Researcher: The target is a pyrin domain-containing protein from Cyprinodontiformes, an order of fishes, and the binder is a nanobody. Both chains are numbered sequentially from the first residue shown, so the nanobody numbers follow no antibody scheme.
Target sequence, possibly one domain of the full protein: MTAEDILEVLEELNQEEFEKFKWFLQQPEILSGLPTVKRKRLEGAKTLDIVDLMVQIYTLERCMEVTCKILGKVNRNDLRTRFLSLLGSGCLRFRKSQRVEFNNSIY
Starting nanobody, the first baseline: QVQLQESGGGLVQPGGSLRLSCAASGSIADIDQLGWYRQPPGKQREWVATIDDDDETSYADSVKGRFAISRDNAKNTVYLQMNDLKPEDTAVYYCNAIEDLKASWGQGTQVTVSS

Here is the predicted structure of the unmutated complex.
Amino acid sequence: MTAEDILEVLEELNQEEFEKFKWFLQQPEILSGLPTVKRKRLEGAKTLDIVDLMVQIYTLERCMEVTCKILGKVNRNDLRTRFLSLLGSGCLRFRKSQRVEFNNSIY
Amino acid sequence: QVQLQESGGGLVQPGGSLRLSCAASGSIADIDQLGWYRQPPGKQREWVATIDDDDETSYADSVKGRFAISRDNAKNTVYLQMNDLKPEDTAVYYCNAIEDLKASWGQGTQVTVSS
């Protein structure tokens, strides 16, 4: 799992969905234990800028968690499922050690 | 990009206090966000505190009530006052600045709280 994988998923959002993504990125329930960036600084930001900032201030592992949560919130469960599939392939060790829900998924 | 240099780390007993400083190479008055992160031994870097250009502050739950971030624009310096230090506060502390969605990082300063 890389920053490019996050970028590719976010680039499939339409403009309305992307604006919602940026809005959810500021919500405390999404950012448990992570800093927020003021909405005015996200105005006009491109997808690449958002991914770069997230990786720099959240770490890649936390970026994956945040992205997954928000994809569900913007009603893109098709993208969320695809994104989780990439995580399962490349990040099993991370999910095993934390006993997260999707480690036990039946697919 | 602004250059950042931390100082003020050291060895301290549990319950003690330290003040970290982060000197910037230029003006910090217009920097969007300034913050402190830490990396405990063998763990990932974690967020500690943020102060923005409106002087609004926020803190990680683990440090609320014990740590205070502040800045002095005349000295181009960001501070982290750390009180009631605990062994789990042992880490390398990094200052950062966000300008136009790009982060700049200092080199880090070691804080060790003896147990």
Where does the nanobody sit?

Modeller: On a face with two characters. Target Lys38, Lys40 and Arg41 make one part strongly positive. Beside it lies a greasier area with Val37, Leu53 and Ile57, bordered by the Gly33-Leu34-Pro35 loop and by Gln56, Thr59 and Glu61.

In the starting pose, binder Asp32 (first loop) and Asp52, Asp53 and Glu56 (second loop) pair with the positive residues. Ile98 and Leu101, in the third loop, cover greasy surface. Framework residue Trp47 lies against the Gly33-Pro35 loop, while Gln44 and Arg45 add hydrogen bonds. Structures and effects alike are computed, not measured: each effect comes from comparing how a structure prediction model scores the interfaces.

Researcher: The first mutant has three changes: aspartate in place of Glu56, leucine in place of Ile98 and asparagine in place of Asp100. What do the old residues touch?

Modeller: Glu56 forms a salt bridge with target Lys38, Ile98 packs against target Leu53 and Ile57, and Asp100, also in the third loop, has no steady contact. The mutant is predicted to bind more tightly and becomes the baseline. Leu98 now rests on target Val37 and Leu53, and the backbone of Leu101 gains a hydrogen bond to target Gln56. Leucine probably suits this spot because it is as greasy as isoleucine, but the three changes can't be credited separately.

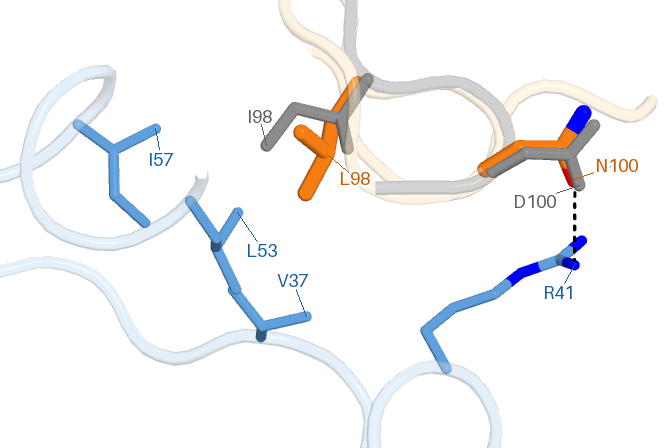
Leucine in place of Ile98 and asparagine in place of Asp100, near target Val37, Arg41, Leu53 and Ile57; old side chains are gray, new ones orange and target residues blue. Throughout, dashed lines are the polar contacts of just the one model drawn; some don't hold up in repeat predictions, and the text doesn't count them.

Researcher: Now the first loop: valine in place of Gln33.

Modeller: Gln33 hydrogen-bonds through its side chain to the backbone of target Thr36 and packs against target Val37. With this single change, the mutant is predicted to bind much more weakly, so the baseline stays. The model gives no reliable pose, so new contacts can't be read. A likely reason is that valine's side chain cannot hydrogen-bond.

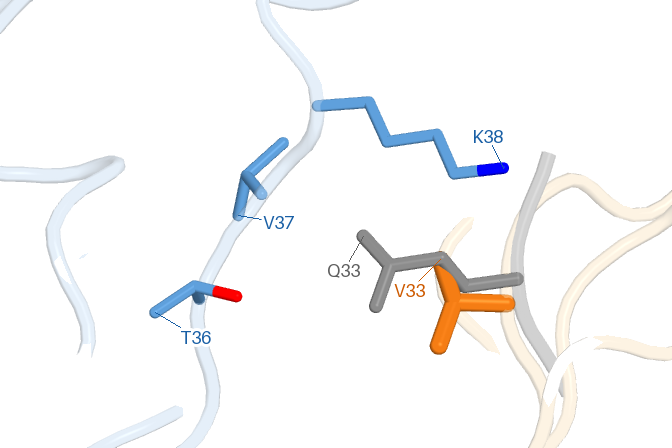
Valine in place of Gln33, near target Thr36, Val37 and Lys38.

Researcher: What about two changes in the third loop, lysine in place of Glu99 and arginine in place of Lys102?

Modeller: Glu99 has no steady contact with the target, and Lys102 only grazes target Gln56. Together, the changes give a mutant that is predicted to bind more tightly, and it is the new baseline. Yet Lys99 still touches nothing steadily and Arg102 merely grazes Gln56. The contacts don't explain the gain, nor show which change brings it.

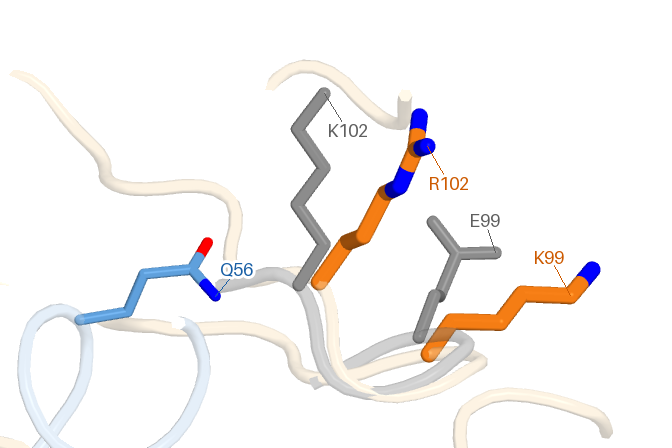
Arginine in place of Lys102 and lysine in place of Glu99, near target Gln56.

Researcher: And threonine in place of Ser58, in the second loop?

Modeller: Ser58 has no steady contact with the target. The predicted binding is essentially unchanged, and the baseline is kept. Thr58 makes no steady contact either, which fits a small change, between two small hydroxyl residues, away from the interface.

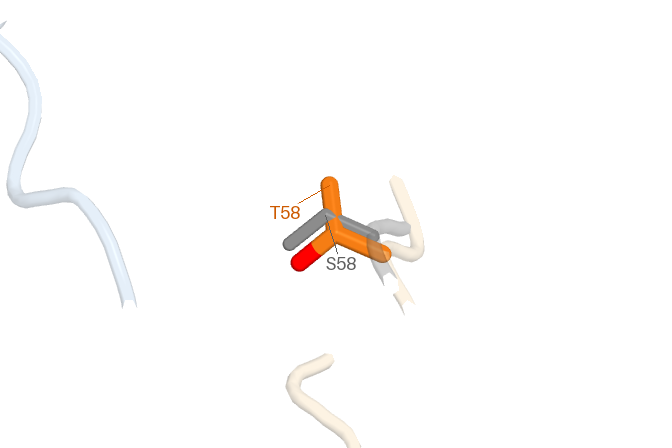
Threonine in place of Ser58, with no target residue close enough to be drawn.

Researcher: Asp32 does touch the target. What if leucine takes its place?

Modeller: Asp32, in the first loop, packs against target Arg41 and forms a salt bridge with it. The leucine mutant is predicted to bind far more weakly, so the baseline doesn't move. No trustworthy pose comes with it. Leucine has no charge to offer Arg41, which probably accounts for much of the loss.

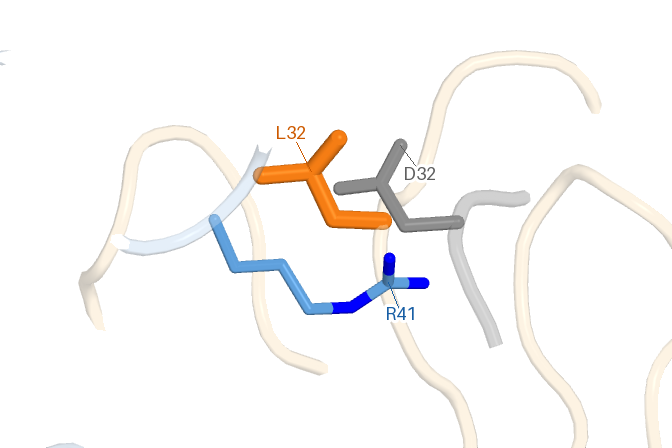
Leucine in place of Asp32, near target Arg41.

Researcher: Nearby in the same loop, consider serine in place of Asp30.

Modeller: Asp30 is negative too, but it has no steady contact with the target. This mutant is predicted to bind about as well as the baseline, which stays in place. Ser30 also touches nothing steadily, though a hydrogen bond from binder Gln44 to target Thr59 appears elsewhere. Presumably the charge at position 30 matters little because it meets no partner.

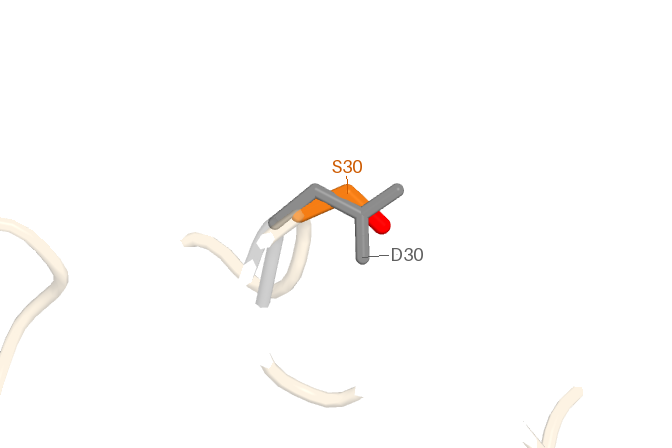
Serine in place of Asp30, with no target residue close enough to be drawn.

Researcher: The second loop has more acids. Take asparagine in place of Asp52 together with isoleucine in place of Asp54.

Modeller: Asp52 packs against target Lys38 and pairs with its charge; Asp54 forms salt bridges with target Lys38 and Lys40. Without both acids, the mutant is predicted to bind much more weakly, and the baseline holds. Its pose is too uncertain to read. Two negative charges facing lysines are gone, a plausible cause, but the pair doesn't show which matters more.

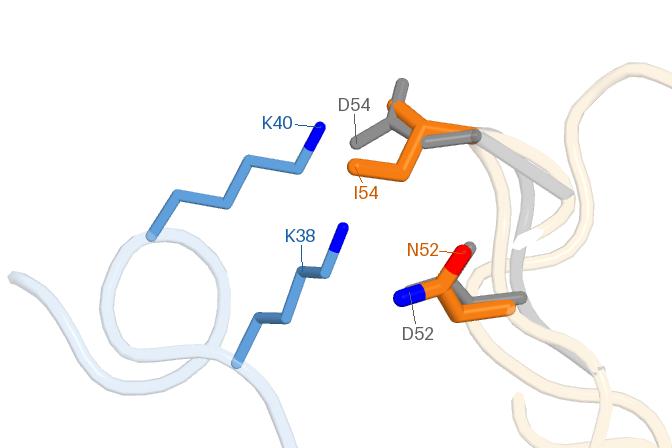
Asparagine in place of Asp52 and isoleucine in place of Asp54, laid onto the earlier pose near target Lys38 and Lys40.

Researcher: Isoleucine in place of Thr57, also in the second loop?

Modeller: Thr57 makes no steady contact with the target. Even so, this single change gives a mutant that is predicted to bind more tightly, and it becomes the baseline. Ile57 of the binder doesn't reach the target steadily either. The hydrogen bond between binder Gln44 and target Thr59 appears here too, but it also appears in the serine-30 mutant without a gain, so the contacts leave the improvement unexplained.

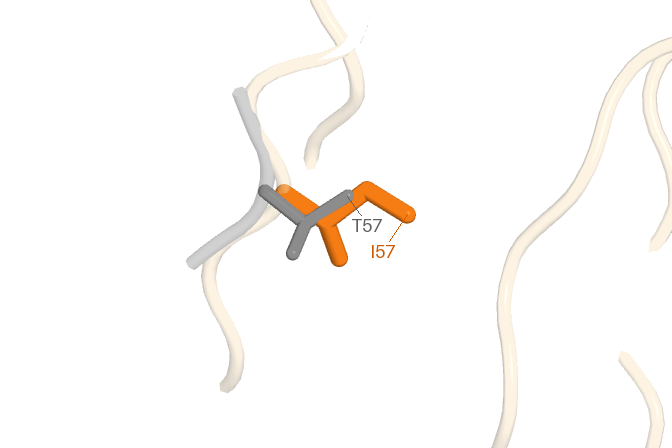
Isoleucine in place of Thr57, with no target residue close enough to be drawn.

Researcher: Back to the third loop: arginine in place of Leu98 and glycine in place of Leu101.

Modeller: Leu98 packs on target Val37 and Leu53. Leu101 packs on target Arg41 and Leu53, and its backbone hydrogen-bonds to target Gln56. The mutant is predicted to bind far more weakly, leaving the baseline as it is, and no dependable pose emerges. Together the changes put a charge near greasy residues and remove a greasy side chain, which likely hurts, though their shares are unknown.

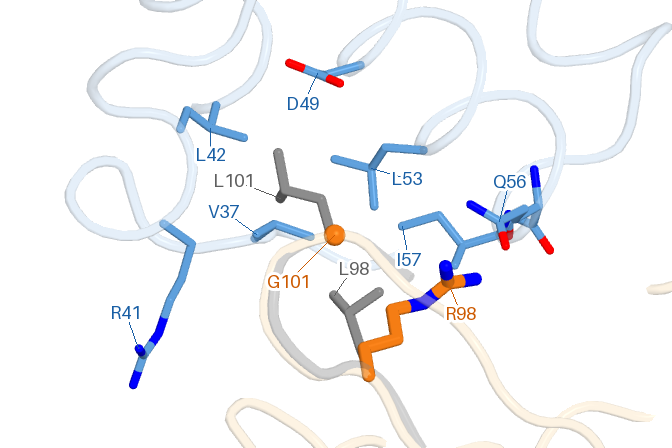
Arginine in place of Leu98 and glycine in place of Leu101, laid onto the earlier pose near target Val37, Arg41, Leu53 and Gln56.

Researcher: Could an aromatic ring serve at position 32? The mutant has phenylalanine in place of Asp32 and asparagine in place of Asp54.

Modeller: The old residues are the acid paired with target Arg41 and the one paired with target Lys38 and Lys40. Again the mutant is predicted to bind much more weakly; the baseline remains. The pose can't be trusted. Both replacements are uncharged, so lost charge pairing is the likely reason, and the ring is never tested alone.

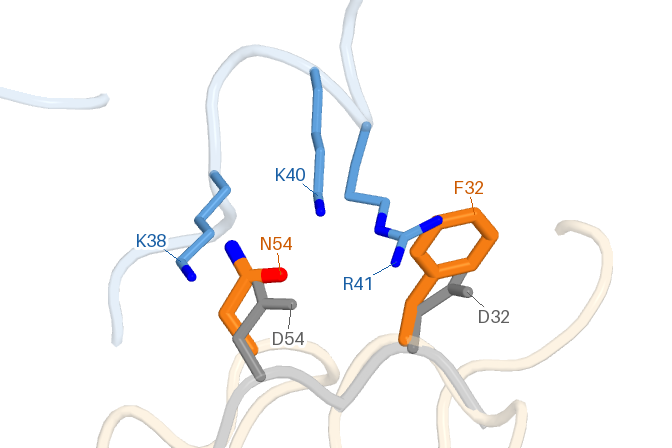
Phenylalanine in place of Asp32 and asparagine in place of Asp54, laid onto the earlier pose near target Lys38, Lys40 and Arg41.

Researcher: Next, serine in place of Asp56 and tyrosine in place of Arg102.

Modeller: In the baseline, Asp56 packs against target Lys38 and forms a salt bridge with it, while Arg102 just brushes target Gln56. This mutant is predicted to bind far more weakly, and the baseline stands. There is no clear pose to inspect. Serine can't replace the negative charge beside Lys38, a probable factor, but the tyrosine may contribute.

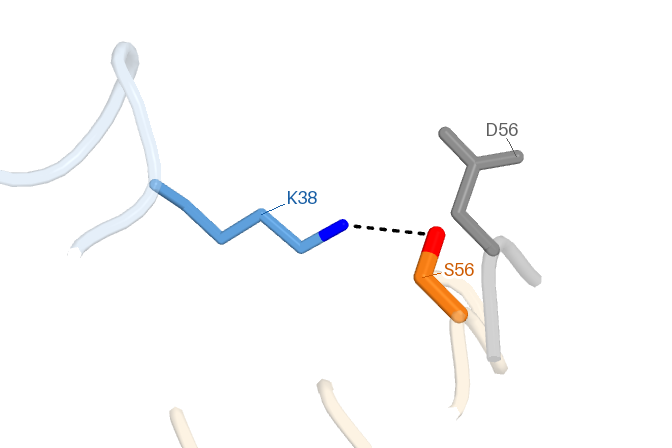
Serine in place of Asp56, near target Lys38.

Researcher: Valine in place of Gln33 returns, now with tyrosine in place of Leu98.

Modeller: In this baseline Gln33 lightly touches target Pro35, Thr36 and Val37, and Leu98 packs on Val37 and Leu53. The double mutant is predicted to bind much more weakly, so the baseline is retained, and its pose is unclear. Valine at position 33 is already predicted to be very costly alone, so the effect of tyrosine 98 can't be isolated.

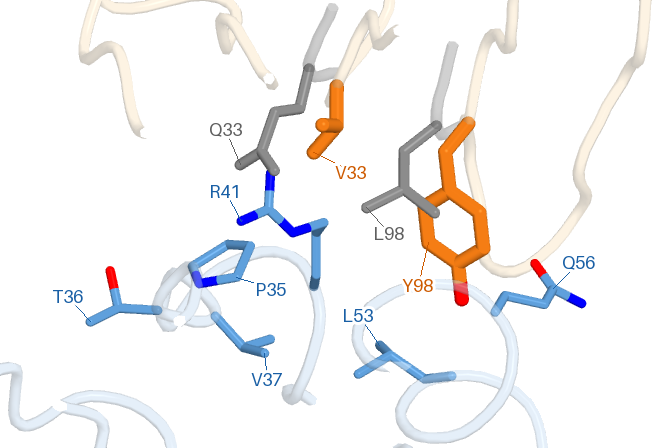
Tyrosine in place of Leu98 and valine in place of Gln33, near target Pro35, Thr36, Val37 and Leu53.

Researcher: Three changes now: asparagine in place of Asp32, tyrosine in place of Asp56 and phenylalanine in place of Leu101.

Modeller: These replace the partners of target Arg41 and Lys38, plus the leucine that packs on Arg41 and Leu53. The mutant is predicted to bind far more weakly, and the baseline is unchanged. Here the nanobody lands elsewhere: Asn32 grazes target Leu84, Tyr56 packs on Asn77 and Thr81, and Phe101 packs on Glu65, Leu84 and Leu87. Losing two acids probably loosens its hold on the positive patch, but the changes aren't separable.

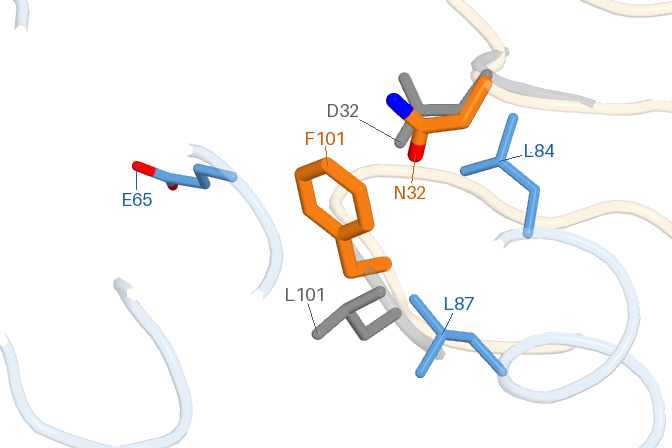
Phenylalanine in place of Leu101 and asparagine in place of Asp32, with the old binder laid onto the new pose near target Glu65, Leu84 and Leu87.

Researcher: Leucine in place of Asp53, with proline in place of Leu98?

Modeller: Asp53, in the second loop, forms a salt bridge with target Arg41; Leu98 covers target Val37 and Leu53. The outcome is a mutant that is predicted to bind much more weakly, with no convincing pose, and the baseline carries on. One change removes a charge and the other a larger greasy side chain. Either could plausibly do the damage.

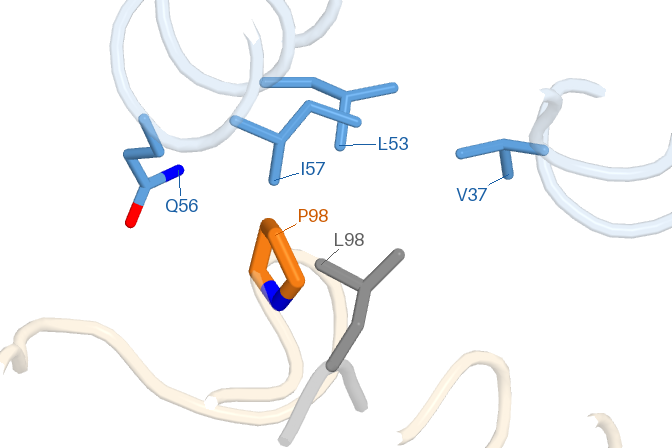
Proline in place of Leu98, laid onto the earlier pose near target Val37, Leu53, Gln56 and Ile57.

Researcher: Tyrosine in place of Thr50 and asparagine in place of Asp52?

Modeller: Thr50, at the edge of the second loop, barely meets target Pro35, while Asp52 forms a salt bridge with target Lys38. The mutant is predicted to bind far more weakly; the baseline survives. This time there are contacts to read. Tyr50 packs on target Pro35 and Thr36, and Asn52 still packs on Lys38, but without a charge pair. Salt bridges from Asp54 to Lys40 and from Asp56 to Lys38 also vanish, while Asp53 gains one with Lys38. The added packing seemingly doesn't repay the lost charge pairing.

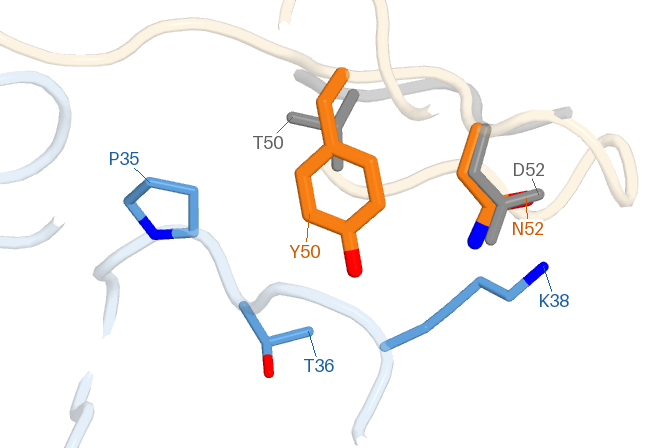
Tyrosine in place of Thr50 and asparagine in place of Asp52, near target Pro35, Thr36 and Lys38.

Researcher: What if the charge at 53 is kept? This mutant has glutamate in place of Asp53 and threonine in place of Leu101.

Modeller: Asp53 pairs with target Arg41, and Leu101 packs on Arg41 and Leu53. Even with an acid at 53, the mutant is predicted to bind much more weakly, and the baseline isn't replaced. The pose is unreliable. Threonine is smaller and more polar than leucine, a likely handicap beside Leu53, but glutamate's extra length might also matter.

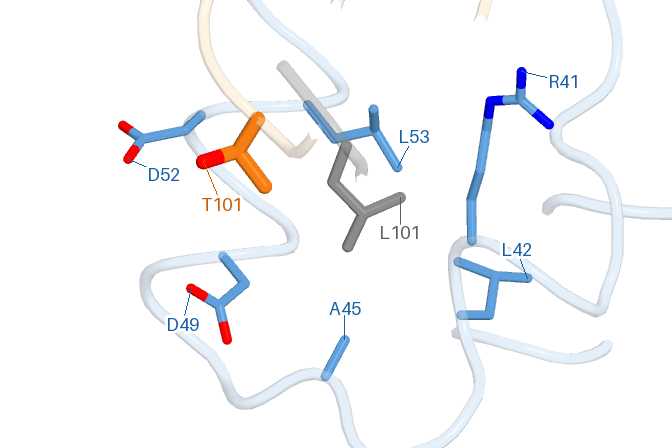
Threonine in place of Leu101, near target Arg41, Leu42, Ala45 and Leu53.

Researcher: A similar swap at 32: glutamate in place of Asp32, alongside threonine in place of Asp54 and serine in place of Leu98.

Modeller: The old trio pairs with target Arg41, pairs with target Lys38 and Lys40, and packs on target Val37 and Leu53, respectively. Their replacement leaves a mutant that is predicted to bind far more weakly, so the baseline persists. No firm pose is available. Losing the acid at 54 and the greasy side chain at 98 may be enough to explain it, so glutamate at 32 can't be judged.

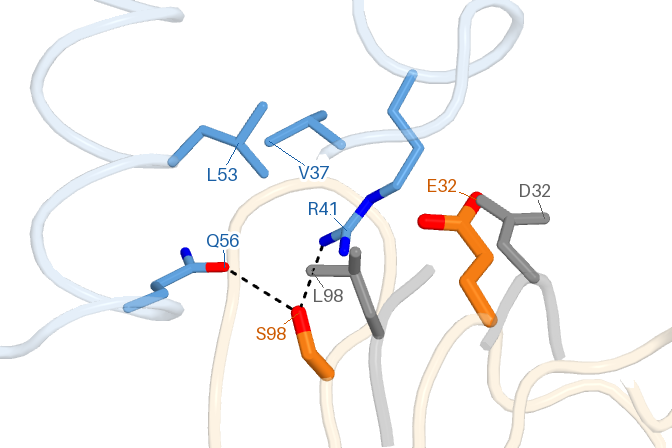
Serine in place of Leu98 and glutamate in place of Asp32, near target Val37, Arg41, Leu53 and Gln56.

Researcher: Then position 56 alone, with leucine in place of Asp56.

Modeller: Asp56 packs on target Lys38 and pairs with its charge. This single change is enough: the mutant is predicted to bind much more weakly, and the baseline stays put. The pose shifts, and Leu56 has no steady contact. Binder Gln44 loses its contacts with target Glu61, though Asp53 picks up a salt bridge with Lys38. Leucine's lack of charge is the probable root.

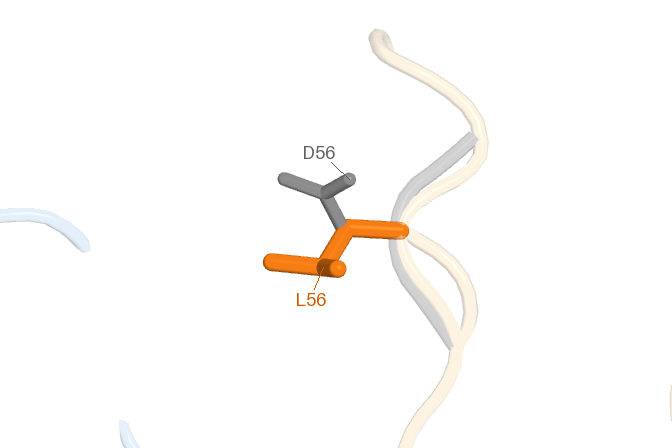
Leucine in place of Asp56, with the old binder laid onto the new pose and no target residue close enough to be drawn.

Researcher: And serine in place of Asp54 with tyrosine in place of Asp56?

Modeller: Both acids face target Lys38, and Asp54 also reaches Lys40. The mutant is predicted to bind far more weakly, without a usable pose, and the baseline is kept. Neither replacement carries a negative charge, which fits the loss seen with leucine at 56, though the share due to position 54 remains open.

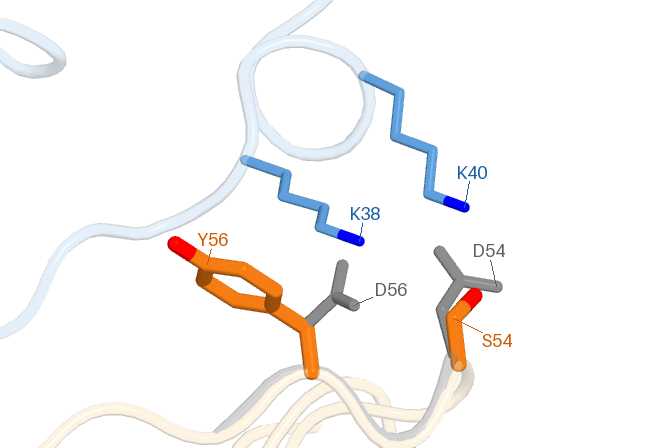
Tyrosine in place of Asp56 and serine in place of Asp54, laid onto the earlier pose near target Lys38 and Lys40.

Researcher: Which design is best overall, then?

Modeller: The mutant with isoleucine in place of Thr57, which also carries Asp56, Leu98, Lys99, Asn100 and Arg102. It is predicted to bind much more tightly than the starting nanobody, with moderate confidence in its interface.
Best design: QVQLQESGGGLVQPGGSLRLSCAASGSIADIDQLGWYRQPPGKQREWVATIDDDDDISYADSVKGRFAISRDNAKNTVYLQMNDLKPEDTAVYYCNALKNLRASWGQGTQVTVSS

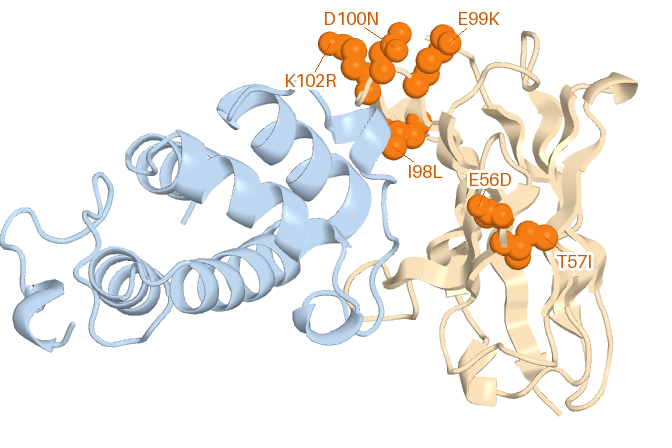
The whole final complex, with the target pale blue, the binder pale orange and the side chains that differ from the start shown as orange spheres.

Researcher: So what does this target want from a binder?

Modeller: The predictions favor negative side chains facing target Lys38, Lys40 and Arg41. The clearest cases are Asp32 and Asp56, where leucine alone is very costly. At 56, glutamate also pairs with Lys38 in the starting design. Asp52, Asp53 and Asp54 look important too, but they are only ever changed alongside other residues.

For the greasy area around Val37 and Leu53, the predictions favor leucine at 98 and 101. Charged, small or polar replacements there all coincide with large losses, as do the aromatic ones, but always in combination. Position 33 favors glutamine, which can hydrogen-bond near Thr36; valine alone fails badly in the model.

Positions 30 and 58 tolerate small changes. Isoleucine at 57 is predicted to help, as are the paired changes at 99 and 102, for reasons the contacts don't reveal. The thing to avoid is trading an acid on the positive patch for an uncharged side chain, even one that adds packing nearby.